# A nanobody against HP0268, residue by residue

At the centre of this site sat a phenylalanine, carried on a loop of an HP0268 domain-containing protein from Helicobacter. Around it lay strands bearing both aromatic and charged side chains, and a second loop rich in serine. We can follow how a nanobody fitted that surface as its side chains changed. All the structures and binding changes were computed, with a structure predictor judging each variant's interface, and nothing was measured.

Here is the target, possibly one domain of the protein: MDFKLAKSTSQSAETTITLKEIQESVKDQEKFFYFSNENNHKDLLKIVEQFNKSGRSAYLREAKFGLDEKEYIYELHII

And here is the starting nanobody: QVKLEESGGGLVQAGGSLRLSCAASGRSIITFNFGWFRQTPGKERELVAAILATNYFTHYADSVKGRFTISRDNAKSTVYLQMNSLKPEDTAVYYCAAADTRTGDGYWGPGTQVTVSS

A model of the two together, with the target as the first chain:
Amino acid sequence: MDFKLAKSTSQSAETTITLKEIQESVKDQEKFFYFSNENNHKDLLKIVEQFNKSGRSAYLREAKFGLDEKEYIYELHII
Amino acid sequence: QVKLEESGGGLVQAGGSLRLSCAASGRSIITFNFGWFRQTPGKERELVAAILATNYFTHYADSVKGRFTISRDNAKSTVYLQMNSLKPEDTAVYYCAAADTRTGDGYWGPGTQVTVSS
């Protein structure tokens, strides 16, 4: 399953990431990931569940930029 | 409790550049996410760029195609939008917006006009 990352630069390329790539990127470190709001919320929660099963804390929330409820990205914080 | 005021708008020829500033007053902005939005008559406001309090992560709309850069200076309580390679379709009122990540409170500035002539 591929998750769509939030566009983090002024470049136009879209990027996806898998759970395995997330796990390999995190290793033992605290890390943040940012996902497009085009992802299914329940699918992103599966990432949280996998880290919790491995004994790590993970939190998923919506990061908002003002009063516009339609414009947000997901923030995944792995401790 | 937070007041936002945009500046730096104006008339510019296509291919030119402008730098917008958003001055925030009333409170420290360290816990605020910021966004730049724009609106043309008859259309809804659209997100252009955002910068988070956490990690200063930046996010951009597809429509700016590597031309715009958002940044923040917490010490000066100011957020910037560097707009390069401007096109007539970038003509709009540009709004600074803020969201307090602790309370969920949101704020808008009054906007600044950007006009790009062909």

Residues are numbered sequentially along each chain, without an antibody numbering scheme. The phenylalanine was the target's F65, surrounded at the outset by the binder's N33, F37, L47, A50, L52 and A99. Each trial mutated the running best and was compared with it.

## CDR2 and the target's strands

Trial 1 was F57L/G106N. The binder's F57, in CDR2, lay against the target's A6, S8, Y34 and I73, while G106, in CDR3, only grazed the target's L67. Predicted binding was weaker, and the model could not place the variant reliably. Leucine may have covered that patch less well than a flat ring, though the glycine could also have mattered.

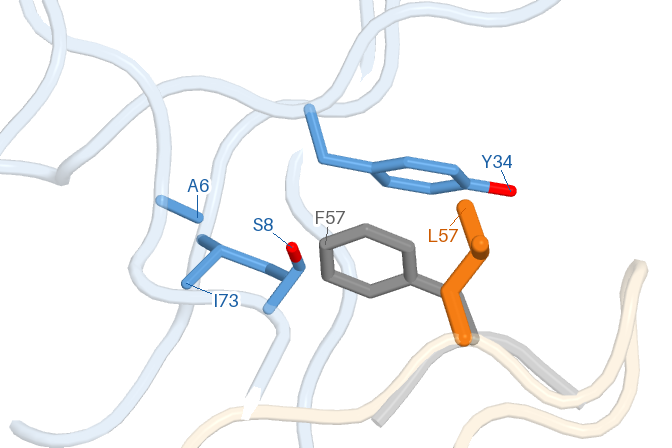
F57L laid onto the earlier pose near target A6, S8, Y34 and I73, with the old side chain gray, the new one orange and target residues blue. The close-ups each come from a single predicted structure, whose polar contacts are dashed; the discussion ignores those that don't recur across predictions.

In trial 2, T54I/A99N, the binder's T54 in CDR2 had rested on the target's F32, and A99 in CDR3 on its F65. The pair ranked worse, with no dependable pose. Isoleucine removed a hydroxyl near charged target residues, and asparagine put a larger, polar group against a ring. Either might have been the cost.

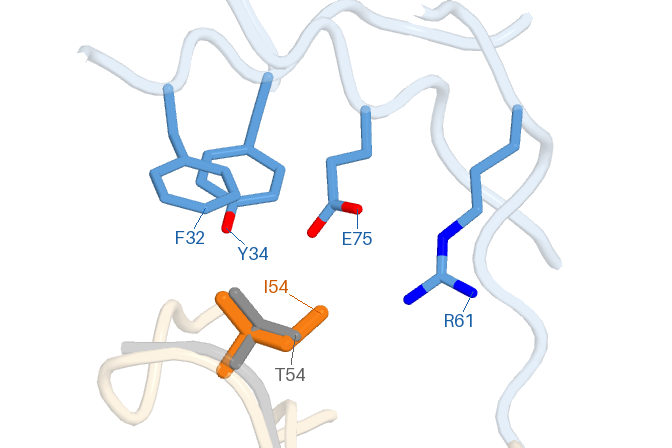
T54I on the earlier pose, with target F32, Y34, R61 and E75.

Trial 3 brought L52D/Y107I. The binder's L52, in CDR2, nestled among the target's Y34, A63 and F65, and Y107, in CDR3, brushed the target's L67. Predicted affinity fell sharply, and the binding geometry became uncertain. Burying a carboxylate among nonpolar groups is expensive, so I would suspect the aspartate, although it was not tested alone.

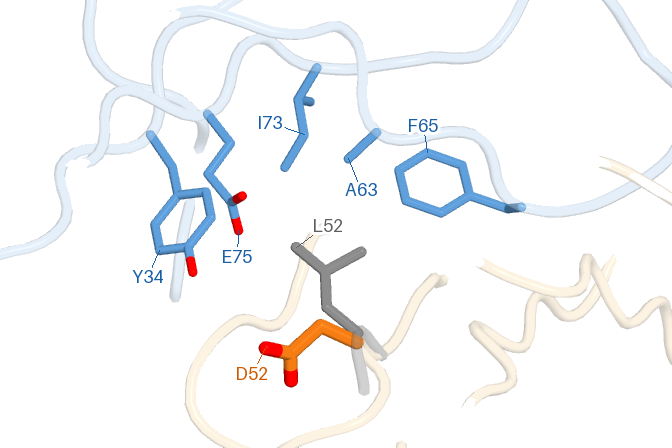
L52D on the earlier pose, among target Y34, A63, F65, I73 and E75.

## Backbone contacts and the flanks of F65

Trial 4 was a single mutation in CDR1, N33S. The asparagine had hydrogen-bonded to the backbone of the target's K64 and touched its F65. The change was predicted to be harmless, and the starting design remained the running best. Serine kept the ring contact but lost the bond, while the binder's F37 gained contact with the target's F65 and left its D68. Perhaps these shifts cancelled.

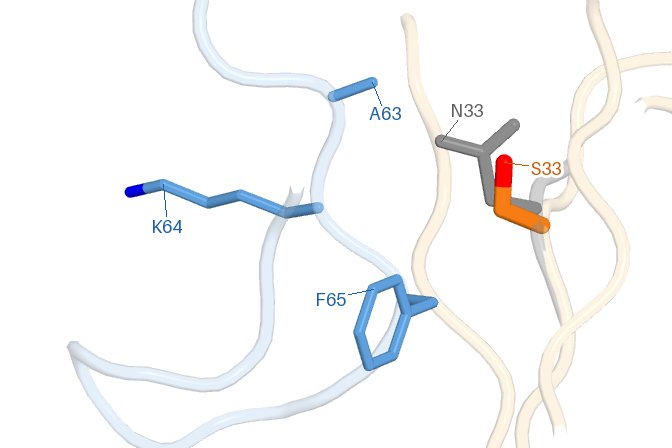
N33S beside target A63, K64 and F65.

Trial 5, T58S, concerned a CDR2 threonine that hydrogen-bonded to the backbone of the target's S8. This variant ranked about the same and was not kept. Serine only skimmed the target's K7, S8 and T9, and the binder's K65 came near the like charge of the target's K7. Apparently the threonine's bond was dispensable.

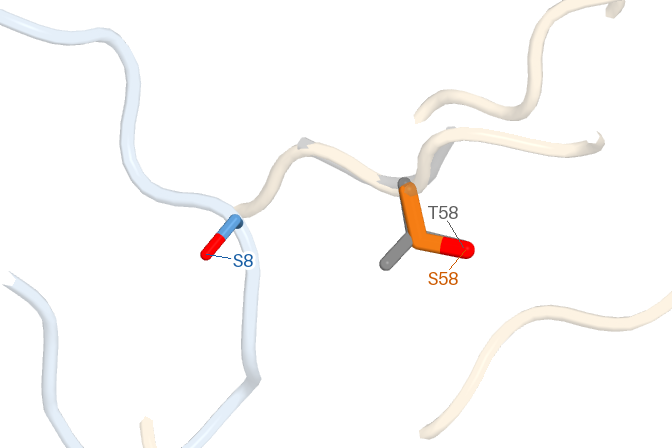
T58S next to target S8.

Trial 6, A50P/L52M, changed CDR2 residues that both touched the target's F65, with L52 also reaching its Y34 and A63. Predicted binding was far weaker, and no trustworthy pose emerged. Proline could have distorted the binder's strand, or the longer, more flexible methionine could have fitted poorly.

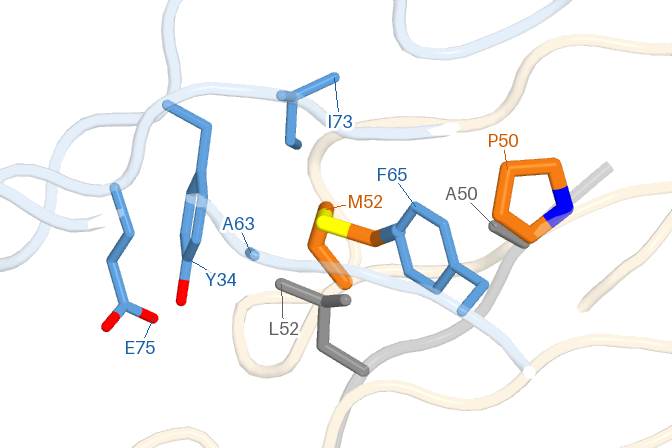
A50P/L52M with target Y34, A63, F65, I73 and E75.

Next came trial 7, N55D/A97F. The binder's N55, in CDR2, leaned on the target's F32, and A97, at the base of CDR3, lay just within reach of its F65 and G66. The combination was predicted to be harmful, leaving the pose in doubt. A charge beside an aromatic ring and a bulky group in an alanine's space were both plausible causes.

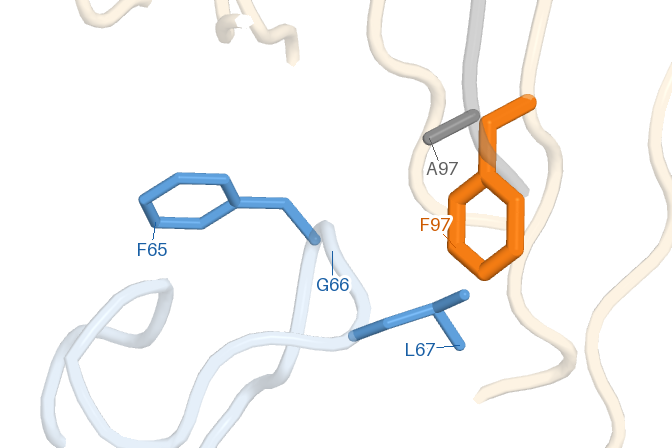
A97F near target F65, G66 and L67.

Trial 8, N33R, again replaced the asparagine that met the target's K64 backbone and F65 ring. It ranked worse, and the model settled on no convincing arrangement. Since serine had been tolerated, arginine was probably too long here, and its charge may have been unwelcome near the target's lysine.

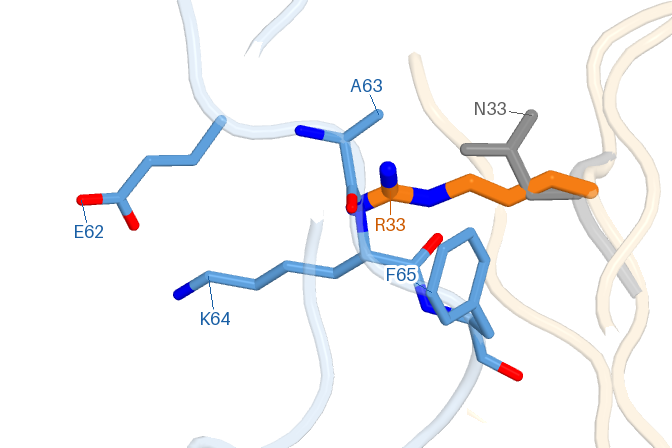
N33R on the earlier pose, beside target E62, A63, K64 and F65.

## Around L67 and F65

Trial 9 was Y107R, at the CDR3 tyrosine that brushed the target's L67. Predicted affinity rose, and this became the running best. The arginine made the same marginal contact, so the contacts did not explain the gain.

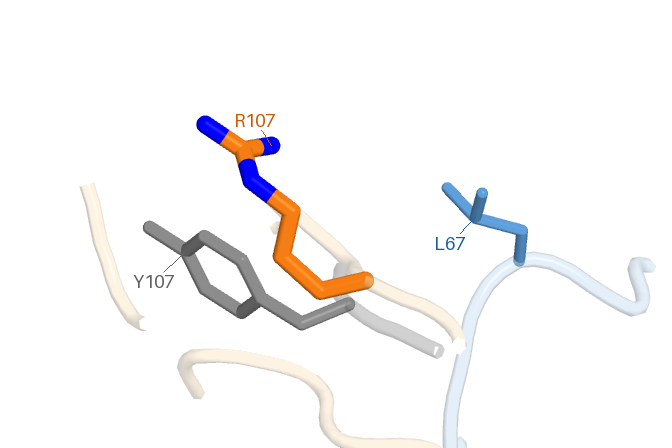
Y107R near target L67.

Trial 10 tried L52Y/F57M. The binder's L52 had met the target's Y34, A63 and F65, and F57 had covered its A6, S8, Y34 and I73. The variant ranked far worse and could not be positioned with confidence. Tyrosine may have overfilled one space while methionine left the other without its ring.

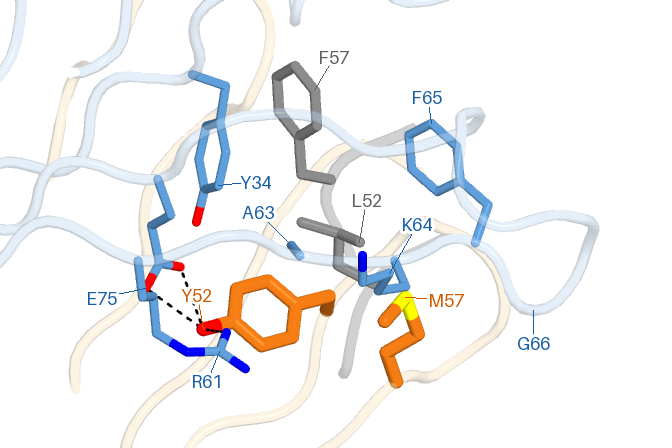
L52Y/F57M with target Y34, R61, A63, K64, F65, G66 and E75.

Trial 11 repeated N33S, now alongside R107, replacing the asparagine that bonded to the target's K64 backbone and touched its F65. Predicted binding was stronger, and the serine was carried forward. It again kept only the ring contact, and the binder's F37 again moved from the target's D68 to its F65. Now, though, the binder's L52 reached the target's I73, and its N55 hydrogen-bonded to the target's Y34. Binder L47 and H59 lost side-chain packing with target E71 and K7, respectively. The smaller residue may have let the interface resettle. Notice that the same mutation fared differently in a different background.

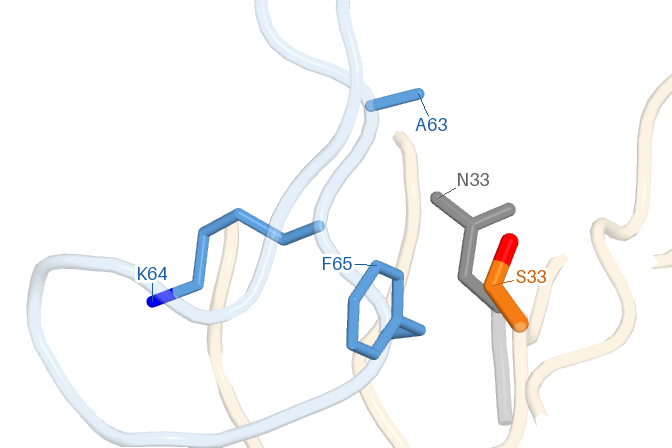
N33S with target A63, K64 and F65.

## CDR2 between F32 and the serine-rich loop

Trial 12 was T54R/G104D. The binder's T54 rested on the target's F32, and G104, in CDR3, made slight contact with its K64. Predicted affinity fell. The arginine stayed on F32 and formed a salt bridge with the target's E75, but it also approached the positive charge of the target's R61. The aspartate remained peripheral, and the binder's H59 regained its packing against the target's K7. Repulsion may have outweighed the salt bridge, or the lost glycine may have constrained CDR3.

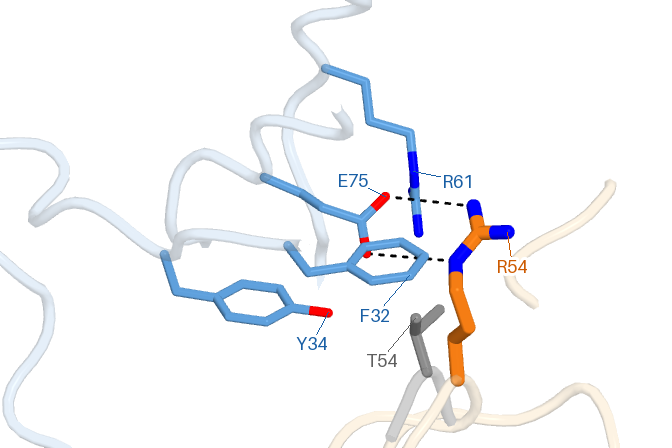
T54R among target F32, Y34, R61 and E75.

In trial 13, F34L/F57L, the binder's F34 in CDR1 had scarcely reached the target's F65, whereas F57 lay across its A6, S8, Y34 and I73. The pair was predicted to be very harmful, and gave no reliable pose. This fitted a need for the ring at 57, although F34 may also have supported the nanobody's own fold.

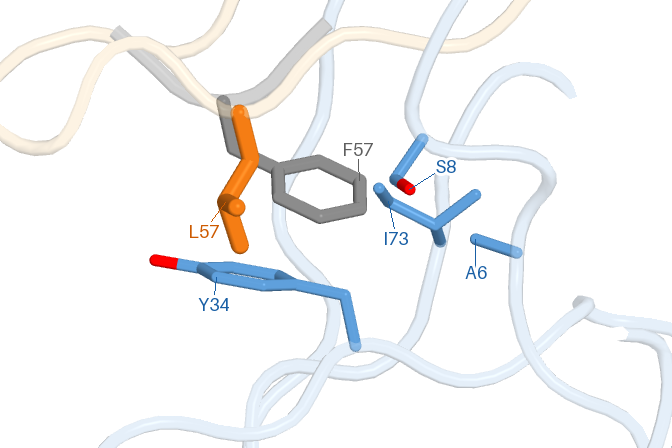
F57L on the earlier pose, against target A6, S8, Y34 and I73.

Trial 14, T58L, replaced the threonine that bonded to the backbone of the target's S8. Predicted binding was much weaker, with the placement unresolved. Because serine had lost that bond harmlessly, leucine's greasy character or its shape seemed the likelier problem.

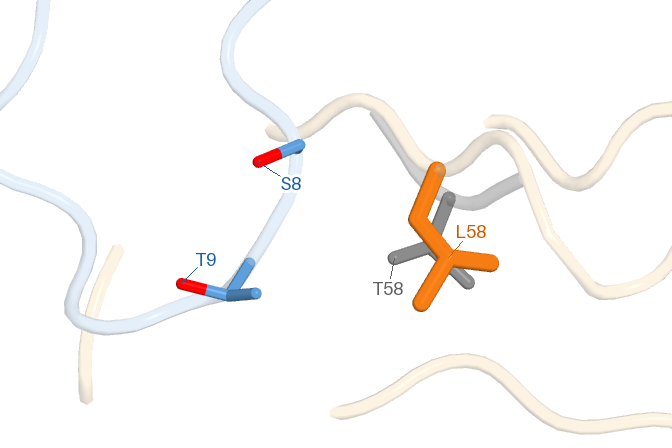
T58L on the earlier pose, by target S8 and T9.

Trial 15, T58V, swapped that same threonine's hydroxyl, its link to the target's S8, for a methyl group. It ranked far worse. The valine still hydrogen-bonded to S8 through its own backbone, so the contacts explained little. Valine is nearly threonine's shape, which suggested that this position preferred a polar side chain.

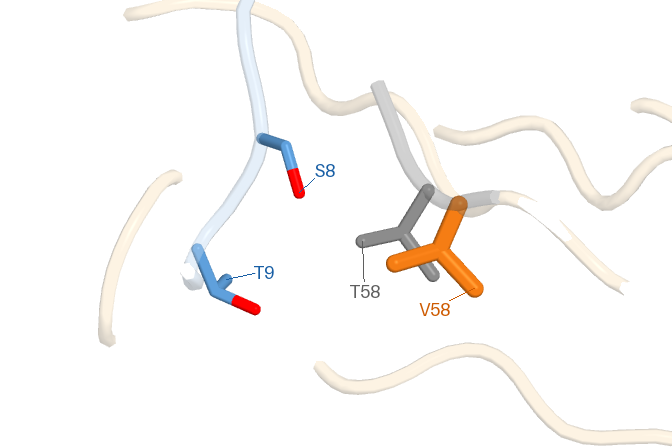
T58V by target S8 and T9.

## The strand from R61 to K64

Trial 16 was L52I/A53N, both in CDR2. The binder's L52 by now touched the target's Y34, A63, F65 and I73, while A53 had no consistent partner. The pair was predicted to be helpful and entered the running best. Isoleucine kept those contacts except F65, and the asparagine hydrogen-bonded to the target's R61. Elsewhere, the binder's R45 formed a salt bridge with the target's D68, its H59 met the target's K7, and its N55 traded the bond to the target's Y34 for close packing. A neutral acceptor suits an arginine, so the new bond may have helped, but neither mutation was isolated.

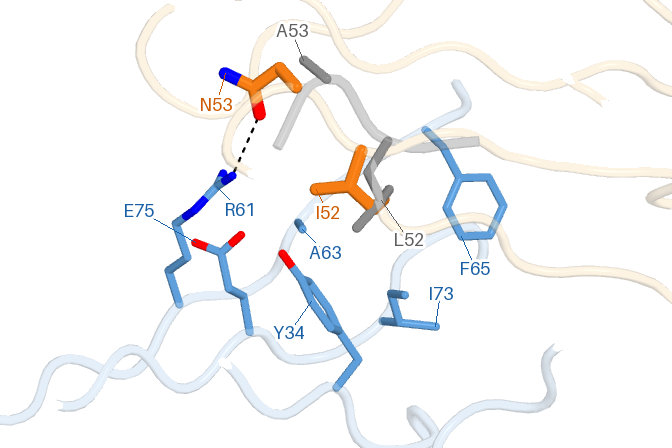
L52I/A53N with target Y34, R61, A63, F65, I73 and E75.

Trial 17 combined T58R/T101N. At this stage the binder's T58 only skimmed the target's K7 and S8, and T101, in CDR3, hydrogen-bonded to the backbone of the target's E62 and K64. Predicted affinity rose, and both mutations were kept. The arginine stayed marginal, while the asparagine held on to the K64 backbone and exchanged E62 for the target's R61. The binder's S33 also gained a bond to that K64 backbone, though the salt bridge from binder R45 to target D68 disappeared. This polar network was a plausible source of the gain, but a contribution from R58 could not be excluded.

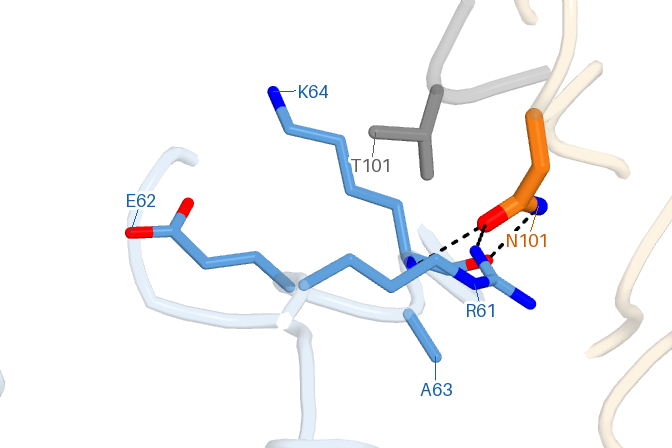
T101N beside target R61, E62, A63 and K64.

Trial 18, S33G, removed the serine side chain that now bonded to the target's K64 backbone and touched its F65. Predicted binding was far weaker. Glycine hardly reached either residue, and the binder's H59 lost contact with the target's A6. Position 33 seemed to need some side chain to fill the space, and glycine may also have loosened CDR1.

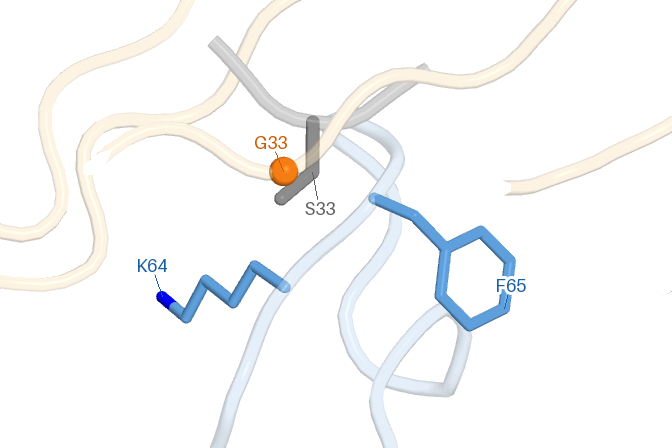
S33G next to target K64 and F65.

Trial 19 was S33F/I52Y. The binder's S33 met the target's K64 and F65, and I52 sat among its Y34, A63, I73 and, once again, F65. The variant ranked far worse, with no credible pose. Adding rings on both sides of F65 probably crowded it, though their effects could not be separated.

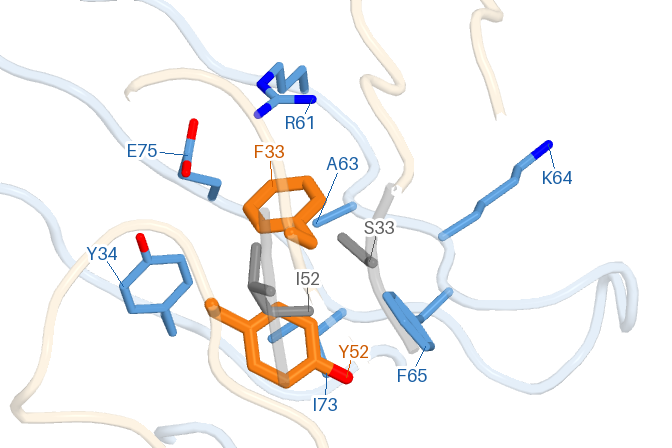
S33F/I52Y with target Y34, R61, A63, K64, F65, I73 and E75.

## The whole interface

The overall best came from trial 17 and carried N33S/L52I/A53N/T58R/T101N/Y107R. It ranked far better than the starting design, and its interface was predicted with confidence.

Its sequence was: QVKLEESGGGLVQAGGSLRLSCAASGRSIITFSFGWFRQTPGKERELVAAIINTNYFRHYADSVKGRFTISRDNAKSTVYLQMNSLKPEDTAVYYCAAADNRTGDGRWGPGTQVTVSS

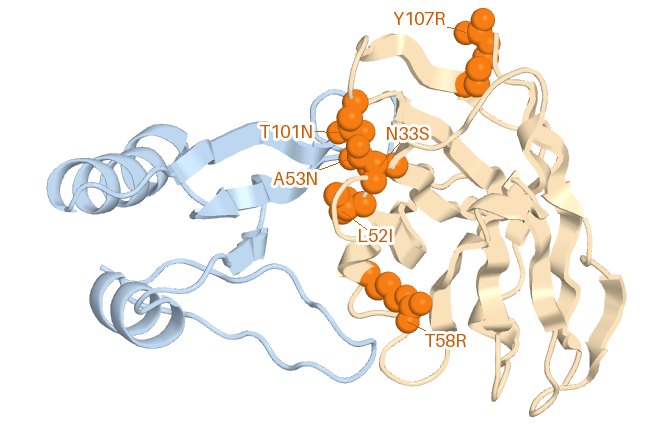
The final complex, with the target pale blue, the binder pale orange and the side chains that differ from the start as orange spheres.

So what did this target want? The predictions favored a close fit around its F65, supplied by the binder's S33, F37, L47, A50, I52, H59 and A99, with a backbone hydrogen bond from G35. They favored a small polar residue at binder position 33, leucine or isoleucine at 52, and the original phenylalanine at 57 over the target's Y34 and I73. The evidence for 52 and 57 came only from paired mutations.

Along the target's R61, K64 and E75, the favored design offered neutral hydrogen-bonding groups from N53, T54 and N101. The binder's H59, Y60, D62 and G66 held the target's loop from K7 to S10, and its W108 rested on the target's L67, though none of these was varied. At the edge, the predictions favored arginine at binder position 107 and allowed polar residues at 58.

They argued against glycine or large residues at binder position 33 and against leucine or valine at 58. More tentatively, they disfavored aspartate, methionine or tyrosine at 52, losing the ring at 57, and placing a positive charge beside the target's R61, even when it brought a salt bridge.